Redesigning a nanobody against an IraD/Gp25-like domain-containing protein

The target is an IraD/Gp25-like domain-containing protein, or possibly one domain of it: MNSGMNRTTGKSLTGIDHLRQSILDILSTRIGSRVMRRDYGSRVAELIDAPVNNAFAVALYAAVAEALDKWEPRFKLKKIDFKMVEAGKVSLSFEGIYLPSGKPITMEGLLIK

The starting binder is a nanobody, numbered sequentially along its chain: DVQLVESGGGLVQPGGSLRLSCAASESIADIRFVAWYRQGPGEQRELVAVILLDGSKDYADSVKGRFTISRDNAKNMVYLLMSNLRPEDTAVYYCNRGPNGPWGQGTQVTVSS

Predicted complex (target, then binder):
């Protein structure tokens, strides 16, 4: 059994499909949780673990914008919508520009927990 | 913080090739991405190519099939191989690890007959 863990699936994704995977990974990763990359990730998972309150939408938008600005150069964010699915889980939707093509795109149903 | 320094620009005829270099002051194995940007005269800076930590690559539509980004972690170098150059590729080229700077001096590429 010499196959081991193989990450070939990431190489078959198209540019936009890979972008979706990248954004999901960034937003689902708690800052500090990767020892070798301590600043990678976002504060989104921390926010959704706490009770939703008046400031949640503002804090969520800030956490997403900061993380994408730092870690994902291919996407220019224009709009964020969210829906709480259950405690500790949010569904995010994005509108923005996929910079390699210059075309507007939407991403829906990004589940973050 | 990682310092990134561009080099390898020059004057080349249409159809020619150049390889740009991006030298990092410390290990790039921990950096999520390195990207090449360019800014032509009177134009806004635009994304040209990106290589992500997992080795995935993405390119602006205007350069796909002509440019190749690559990474040498042992030398802390990222390269942009530019082939079949056109006059519209004339720009100052920058490498960066985020869309908001800081920006280096860049390296001038001029494609002129």
């Amino acid at each position: 059994m010499n196959s081991g863990m193989n990450r070939t699936t990431g190489k078959s994704l198209t540019g936009i499909d890979h972008l979706r995977q990248s954004i999901l990974d960034i937003l689902s990763t708690r800052i500090g949780s990767r020892v070798m990359r301590r600043d990678y990730g976002s504060r989104v998972a921390e926010l959704i673990d706490a009770p939703v309150n008046n400031a949640f939408a503002v804090a969520l938008y800030a956490a997403v914008a900061e993380a994408l600005d730092k870690w994902e150069p291919r996407f220019k964010l224009k709009k964020i919508d969210f829906k709480m699915v259950e405690a500790g889980k949010v569904s995010l939707s994005f509108e923005g520009i996929y910079l390699p093509s210059g075309k507007p795109i939407t991403m829906e149903g990004l589940l973050i927990k | 913080d990682v310092q990134l320094v561009e080099s390898g620009g020059g004057l080349v005829q249409p159809g020619g090739s150049l390889r740009l270099s991006c030298a990092a002051s410390e290990s790039i194995a921990d950096i999520r991405f390195v990207a090449w940007y360019r800014q032509g005269p009177g134009e806004q800076r635009e994304l040209v190519a990106v290589i992500l930590l997992d080795g995935s690559k993405d390119y602006a539509d205007s350069v796909k099939g002509r440019f190749t980004i690559s990474r040498d972690n042992a030398k802390n170098m990222v390269y942009l191989l530019m082939s079949n150059l056109r006059p519209e590729d004339t720009a100052v080229y920058y490498c960066n690890r985020g869309p908001n700077g800081p920006w280096g001096q860049g390296t001038q590429v001029t494609v002129s007959s």

All structures here are models, and the effects on binding are computed estimates that have not been tested by experiment.

The first variant pairs F33->I in the binder's CDR1 loop with Y59->W in CDR2, and it is predicted to destabilize the complex severely. F33 lies against the target's W71 and P73, while Y59 only grazes target P100. Isoleucine may cover that ring-lined surface poorly, but the model finds no reliable placement for the variant, so its contacts are unknown.

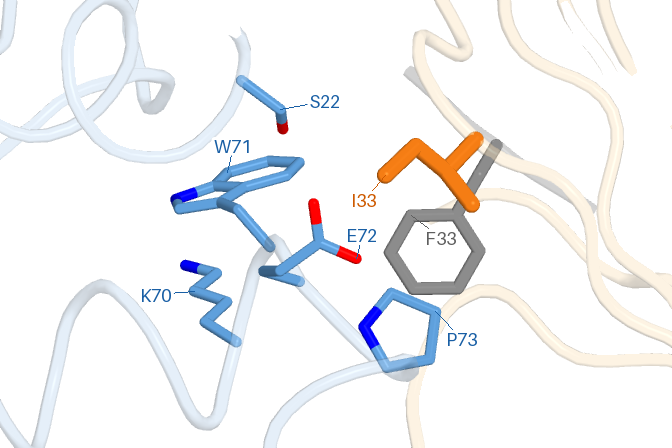
F33->I near target W71 and P73, with the old side chain in gray, the new one in orange and target residues in blue. These views use one predicted model apiece and draw its polar contacts as dashes; the text goes by what most predictions agree on, which may be fewer bonds.

The calculation strongly disfavors R32->S in CDR1 with V50->D in CDR2. R32 hydrogen-bonds to target S22 and rests on Y40 and W71, and V50 sits against target R74. Aspartate might seem a good partner for arginine, but burying a charge can be costly. With no dependable pose, that remains a guess.

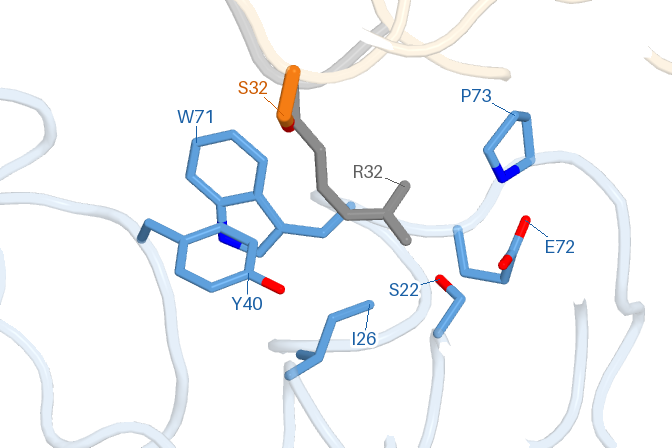
R32->S near target S22, Y40 and W71, with the variant laid onto the earlier design's pose.

Combining Y59->W with N100->G in CDR3 is predicted to destabilize the complex. The binder shifts, yet tryptophan only brushes target N2 and P100, and glycine, like the asparagine before it, hardly meets target D69. These faint contacts do not explain the loss.

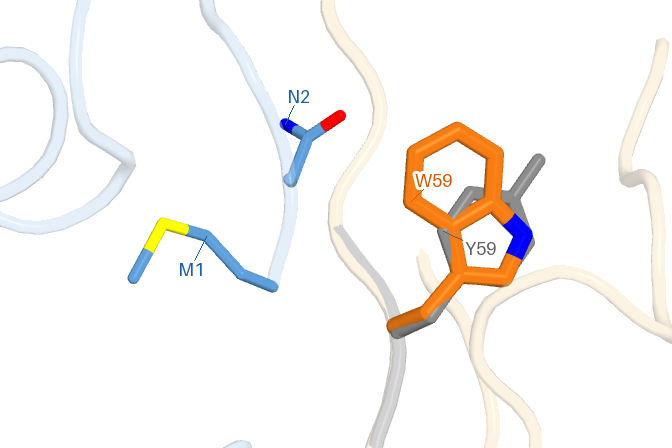
Y59->W beside target M1 and N2.

Next come R32->N and L53->S, which the calculation disfavors by a wide margin. The first shortens the side chain that reaches target S22, and the second removes a CDR2 leucine with no consistent target contact. The variant has no settled binding position, and either change could be responsible.

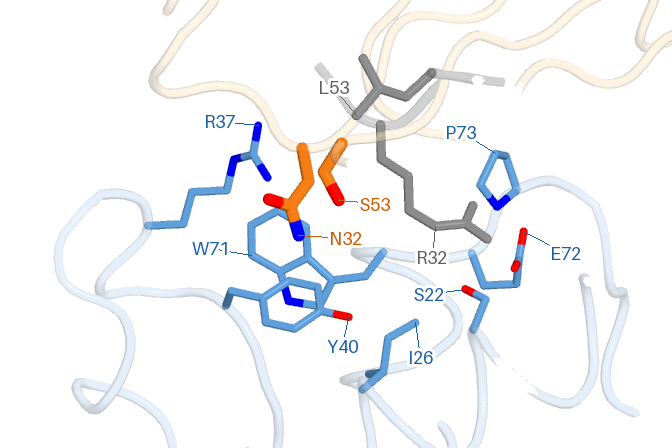
R32->N and L53->S near target S22, R37, Y40 and W71.

With R32->Y and Y59->V, the complex is predicted to be far less stable. Tyrosine could in principle stack with target Y40 or W71, and valine gives up only a glancing contact, but no trustworthy arrangement emerges.

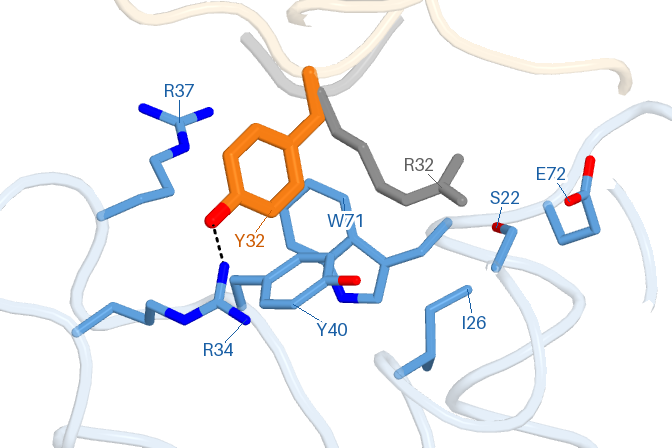
R32->Y near target S22, Y40 and W71.

R32->Y joined to D58->E in CDR2 is also heavily disfavored. D58 forms a salt bridge with target R74, hydrogen-bonds to Y98 and touches P100. Glutamate keeps the charge but adds a carbon, which may spoil that geometry. The pose is again unresolved, and the accompanying tyrosine clouds the cause.

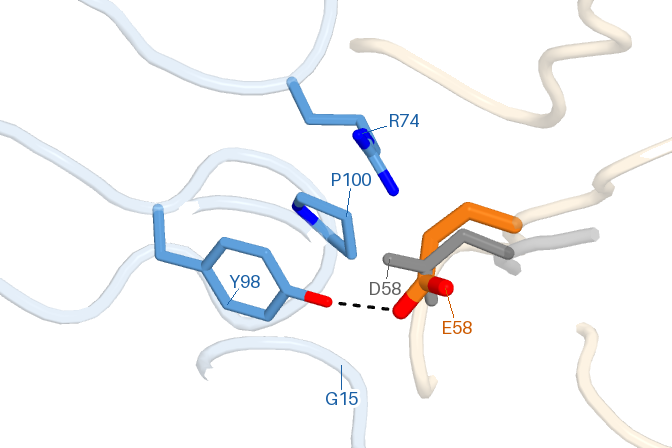
D58->E near target R74, Y98 and P100.

Pairing R32->Q with Y59->T is predicted to destabilize the complex greatly. Glutamine can still donate hydrogen bonds, though it lacks arginine's reach toward target S22, and threonine removes a peripheral ring. The model cannot place this binder with any certainty.

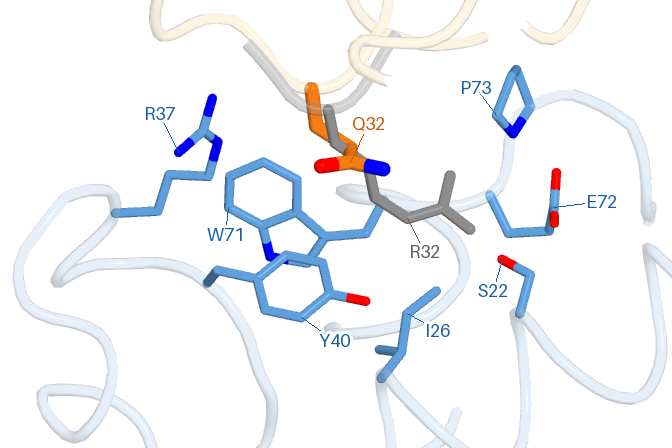
R32->Q near target S22, Y40 and W71.

For R32->I with D58->P, the predicted destabilization is large. Neither new side chain can form the old polar links to target S22, R74 and Y98, and proline may distort the backbone. No credible pose is available to check either idea.

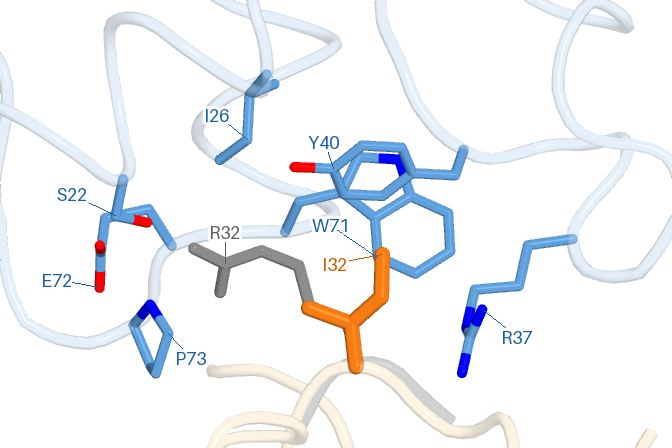
R32->I near target S22, Y40 and W71, with the variant overlaid on the earlier design's pose.

R32->K together with P99->M in CDR3 is strongly disfavored. In a shifted pose, lysine retains the hydrogen bond to target S22 and the contact with Y40, but trades W71 for I26. Methionine loses proline's faint touch on target D69. Keeping the charge at position 32 is not enough in this pairing, perhaps because the W71 contact is gone.

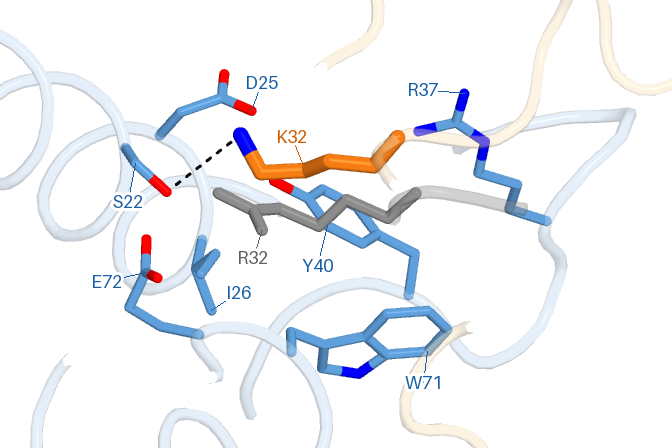
R32->K among target S22, I26, Y40 and W71.

Two CDR2 changes, L52->H and D54->V, are predicted to destabilize the complex sharply. Both original residues meet target H18, L52 through packing and D54 through a hydrogen bond that valine cannot make. Disturbing both may be too much, although the variant yields no clear pose.

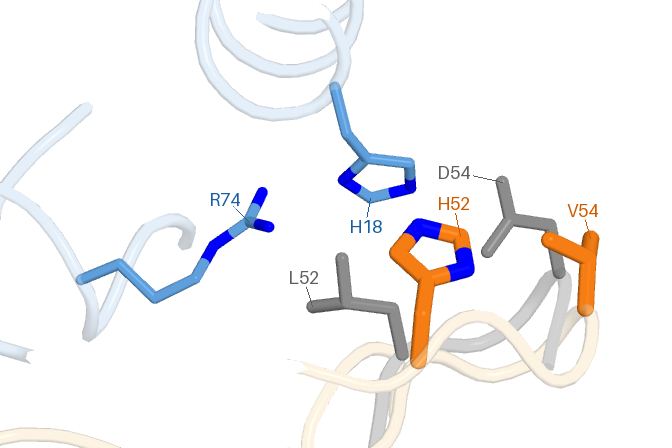
L52->H and D54->V near target H18 and R74.

L52->Y with P99->R is predicted to stabilize the complex. Tyrosine keeps the contact with target H18, extends to R74, and hydrogen-bonds to both E72 and R74. Arginine, where proline scarcely reached the target, lies against D69 and P73 and hydrogen-bonds to the backbone of E72 and F75. As the pose shifts, binder R32 also gains a salt bridge with target D25 and a hydrogen bond to Y40. Longer side chains with polar tips seem to suit this stretch, though the credit cannot be divided. Both changes carry forward in the new incumbent.

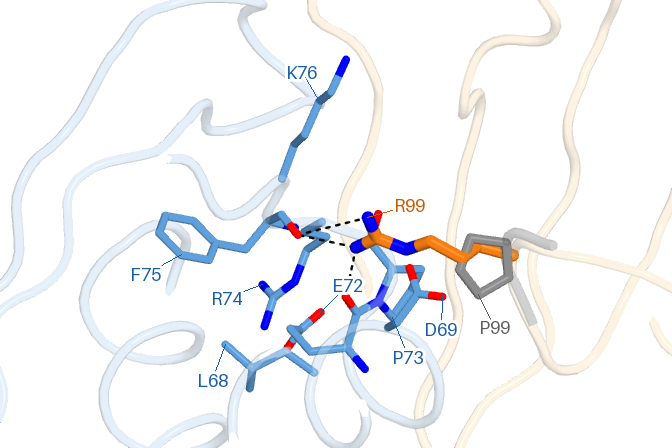
P99->R beside target D69, E72, P73 and F75.

On that incumbent, V50->W with D58->S is strongly disfavored by the calculation. Both positions face target R74. Tryptophan may crowd it, and serine gives up the salt bridge, but no convincing pose remains to show which matters.

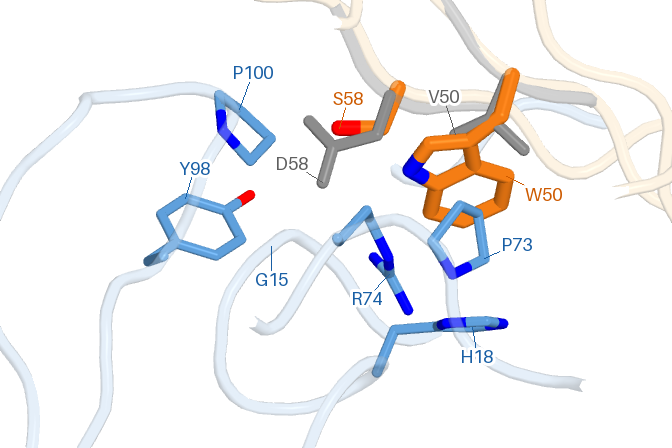
V50->W and D58->S near target R74 and Y98, with the variant laid onto the earlier design's pose.

F33->M and S56->T in CDR2 leave predicted stability about level. Methionine holds target P73 but lets go of W71, while threonine adds a hydrogen bond to the existing contact with H18. Binder D30 and R97 gain polar links to target R37 and D39, and R32 loses D25 and its packing on W71. Gains and losses appear to cancel, and the incumbent stays.

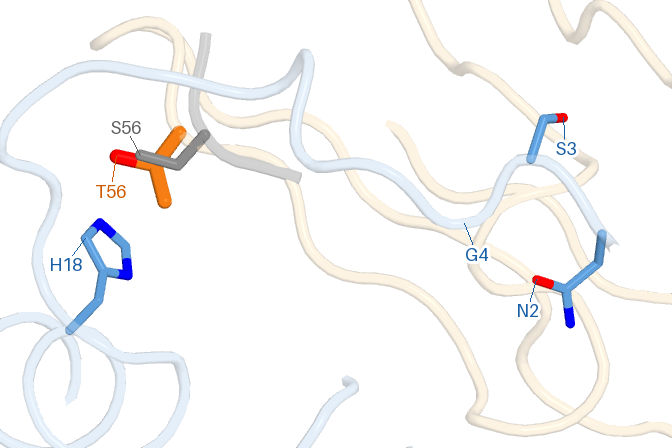
S56->T near target H18, N2 and S3.

The calculation is similarly indifferent to K57->Y with Y59->F, both in CDR2. Position 57 has no lasting target contact with either side chain, and position 59 still just skims target P100. Binder R32 again loses its salt bridge with target D25, suggesting that this link adds little. Neither change is kept.

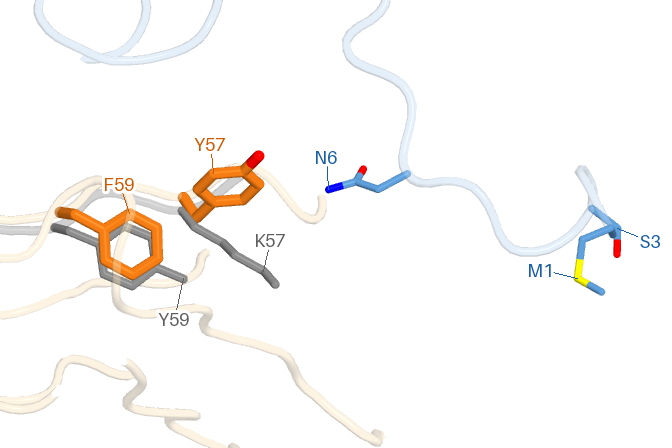
K57->Y and Y59->F near target M1, S3 and N6.

R32->N with S56->V is favored by the calculation. Asparagine gives up arginine's polar links, including those to target S22 and D25, but stays against Y40 and W71 and hydrogen-bonds to R37. Valine preserves the packing on target H18. Binder L53 now meets target R37, and an unfavorable approach between binder R97 and that arginine disappears. A neutral residue may be more comfortable beside the positive R37, although valine could share the credit. R32->N fared badly earlier, when L53 was also replaced and Y52 and R99 were absent, so its value seems to depend on context. This variant becomes the incumbent.

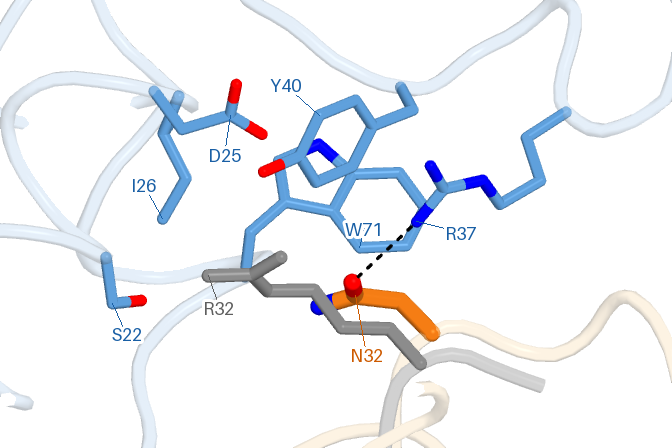
R32->N near target R37, Y40 and W71.

Adding D30->N in CDR1 and G101->P in CDR3 makes little predicted difference. Position 30 leans on target M36 with or without a charge, and position 101 remains out of steady contact. Binder R99 loses its packing on target D69, and N100 its hydrogen bond there, at no evident net cost. The incumbent stands.

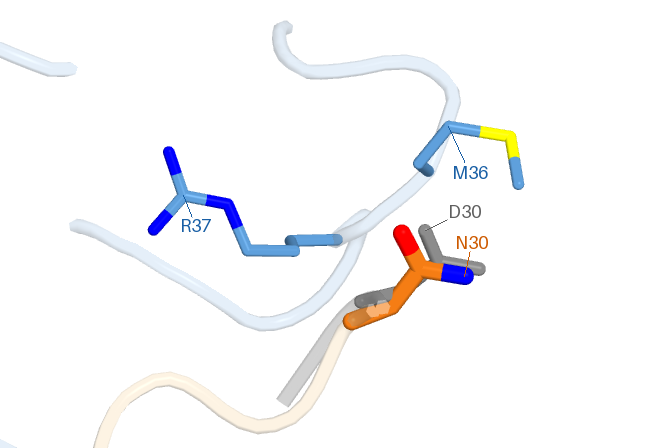
D30->N beside target M36 and R37.

F33->M with N100->D is predicted to destabilize the complex. Methionine keeps both target W71 and P73 here, but aspartate replaces the hydrogen bond to target D69 with a nearby like charge, and binder R99 stops packing on D69. Since methionine appeared in a neutral variant earlier, repulsion is the likelier cause, though it was not tested alone.

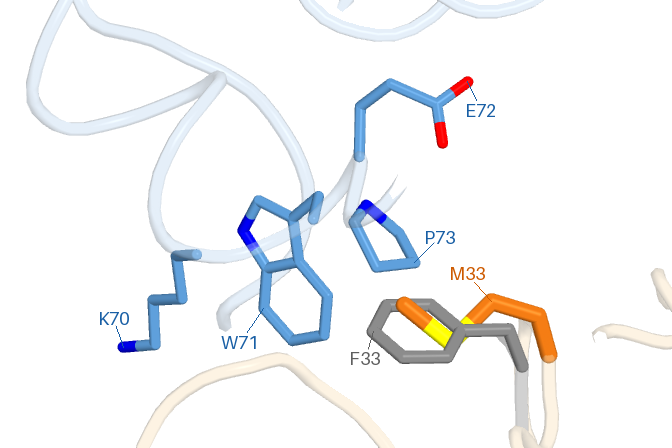
F33->M near target W71 and P73.

The calculation heavily disfavors V50->W with V56->Q. The valines sit against target R74 and H18, respectively, and with larger replacements the model loses a reliable pose. Both variants carrying W50 end this way, which hints at limited room beside R74.

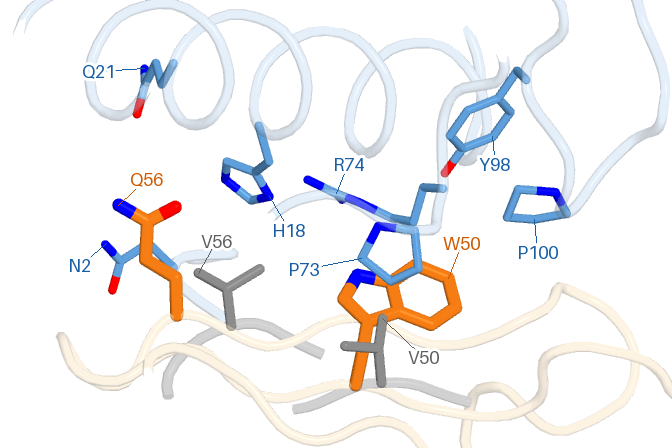
V50->W and V56->Q near target H18, R74 and Y98.

The best design carries R32->N, L52->Y, S56->V and P99->R. It is predicted to form a much more stable complex than the starting nanobody, with moderate confidence in the modeled interface: DVQLVESGGGLVQPGGSLRLSCAASESIADINFVAWYRQGPGEQRELVAVIYLDGVKDYADSVKGRFTISRDNAKNMVYLLMSNLRPEDTAVYYCNRGRNGPWGQGTQVTVSS

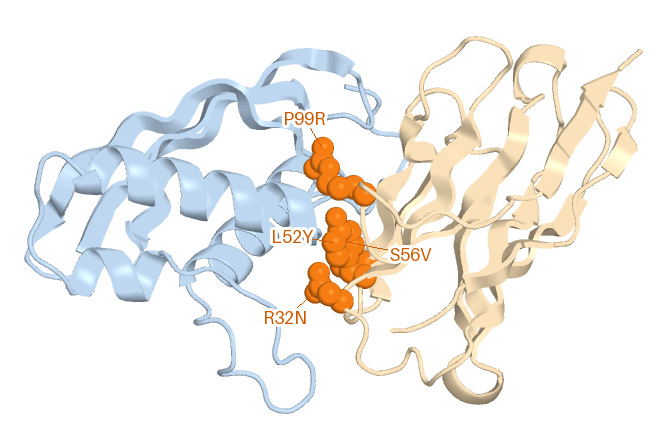
The final complex, with the target in pale blue, the binder in pale orange and side chains that differ from the start as orange spheres.

The predictions favor a binder built around the target's stretch from D69 to F75. Target R74 is best met by a compact hydrophobic residue at binder position 50, a tyrosine at 52 that also bonds to E72, and an aspartate at 58 that also reaches Y98. Binder L47 and D61 support this from the framework, at target P100. The long, positive R99 suits target D69 and the nearby backbone, with neutral N100 alongside.

Around that core, the models favor phenylalanine or perhaps methionine at binder position 33 over target W71 and P73, and a small residue at 56 against H18. With Y52 and R99 present, they favor asparagine at 32 and leucine at 53 beside target R37. They argue against bulk or charge at 50, replacing D58, and a negative charge next to target D69, while positions 57, 59 and 101 offer little. Because every change came with a partner, these preferences are inferences about individual residues.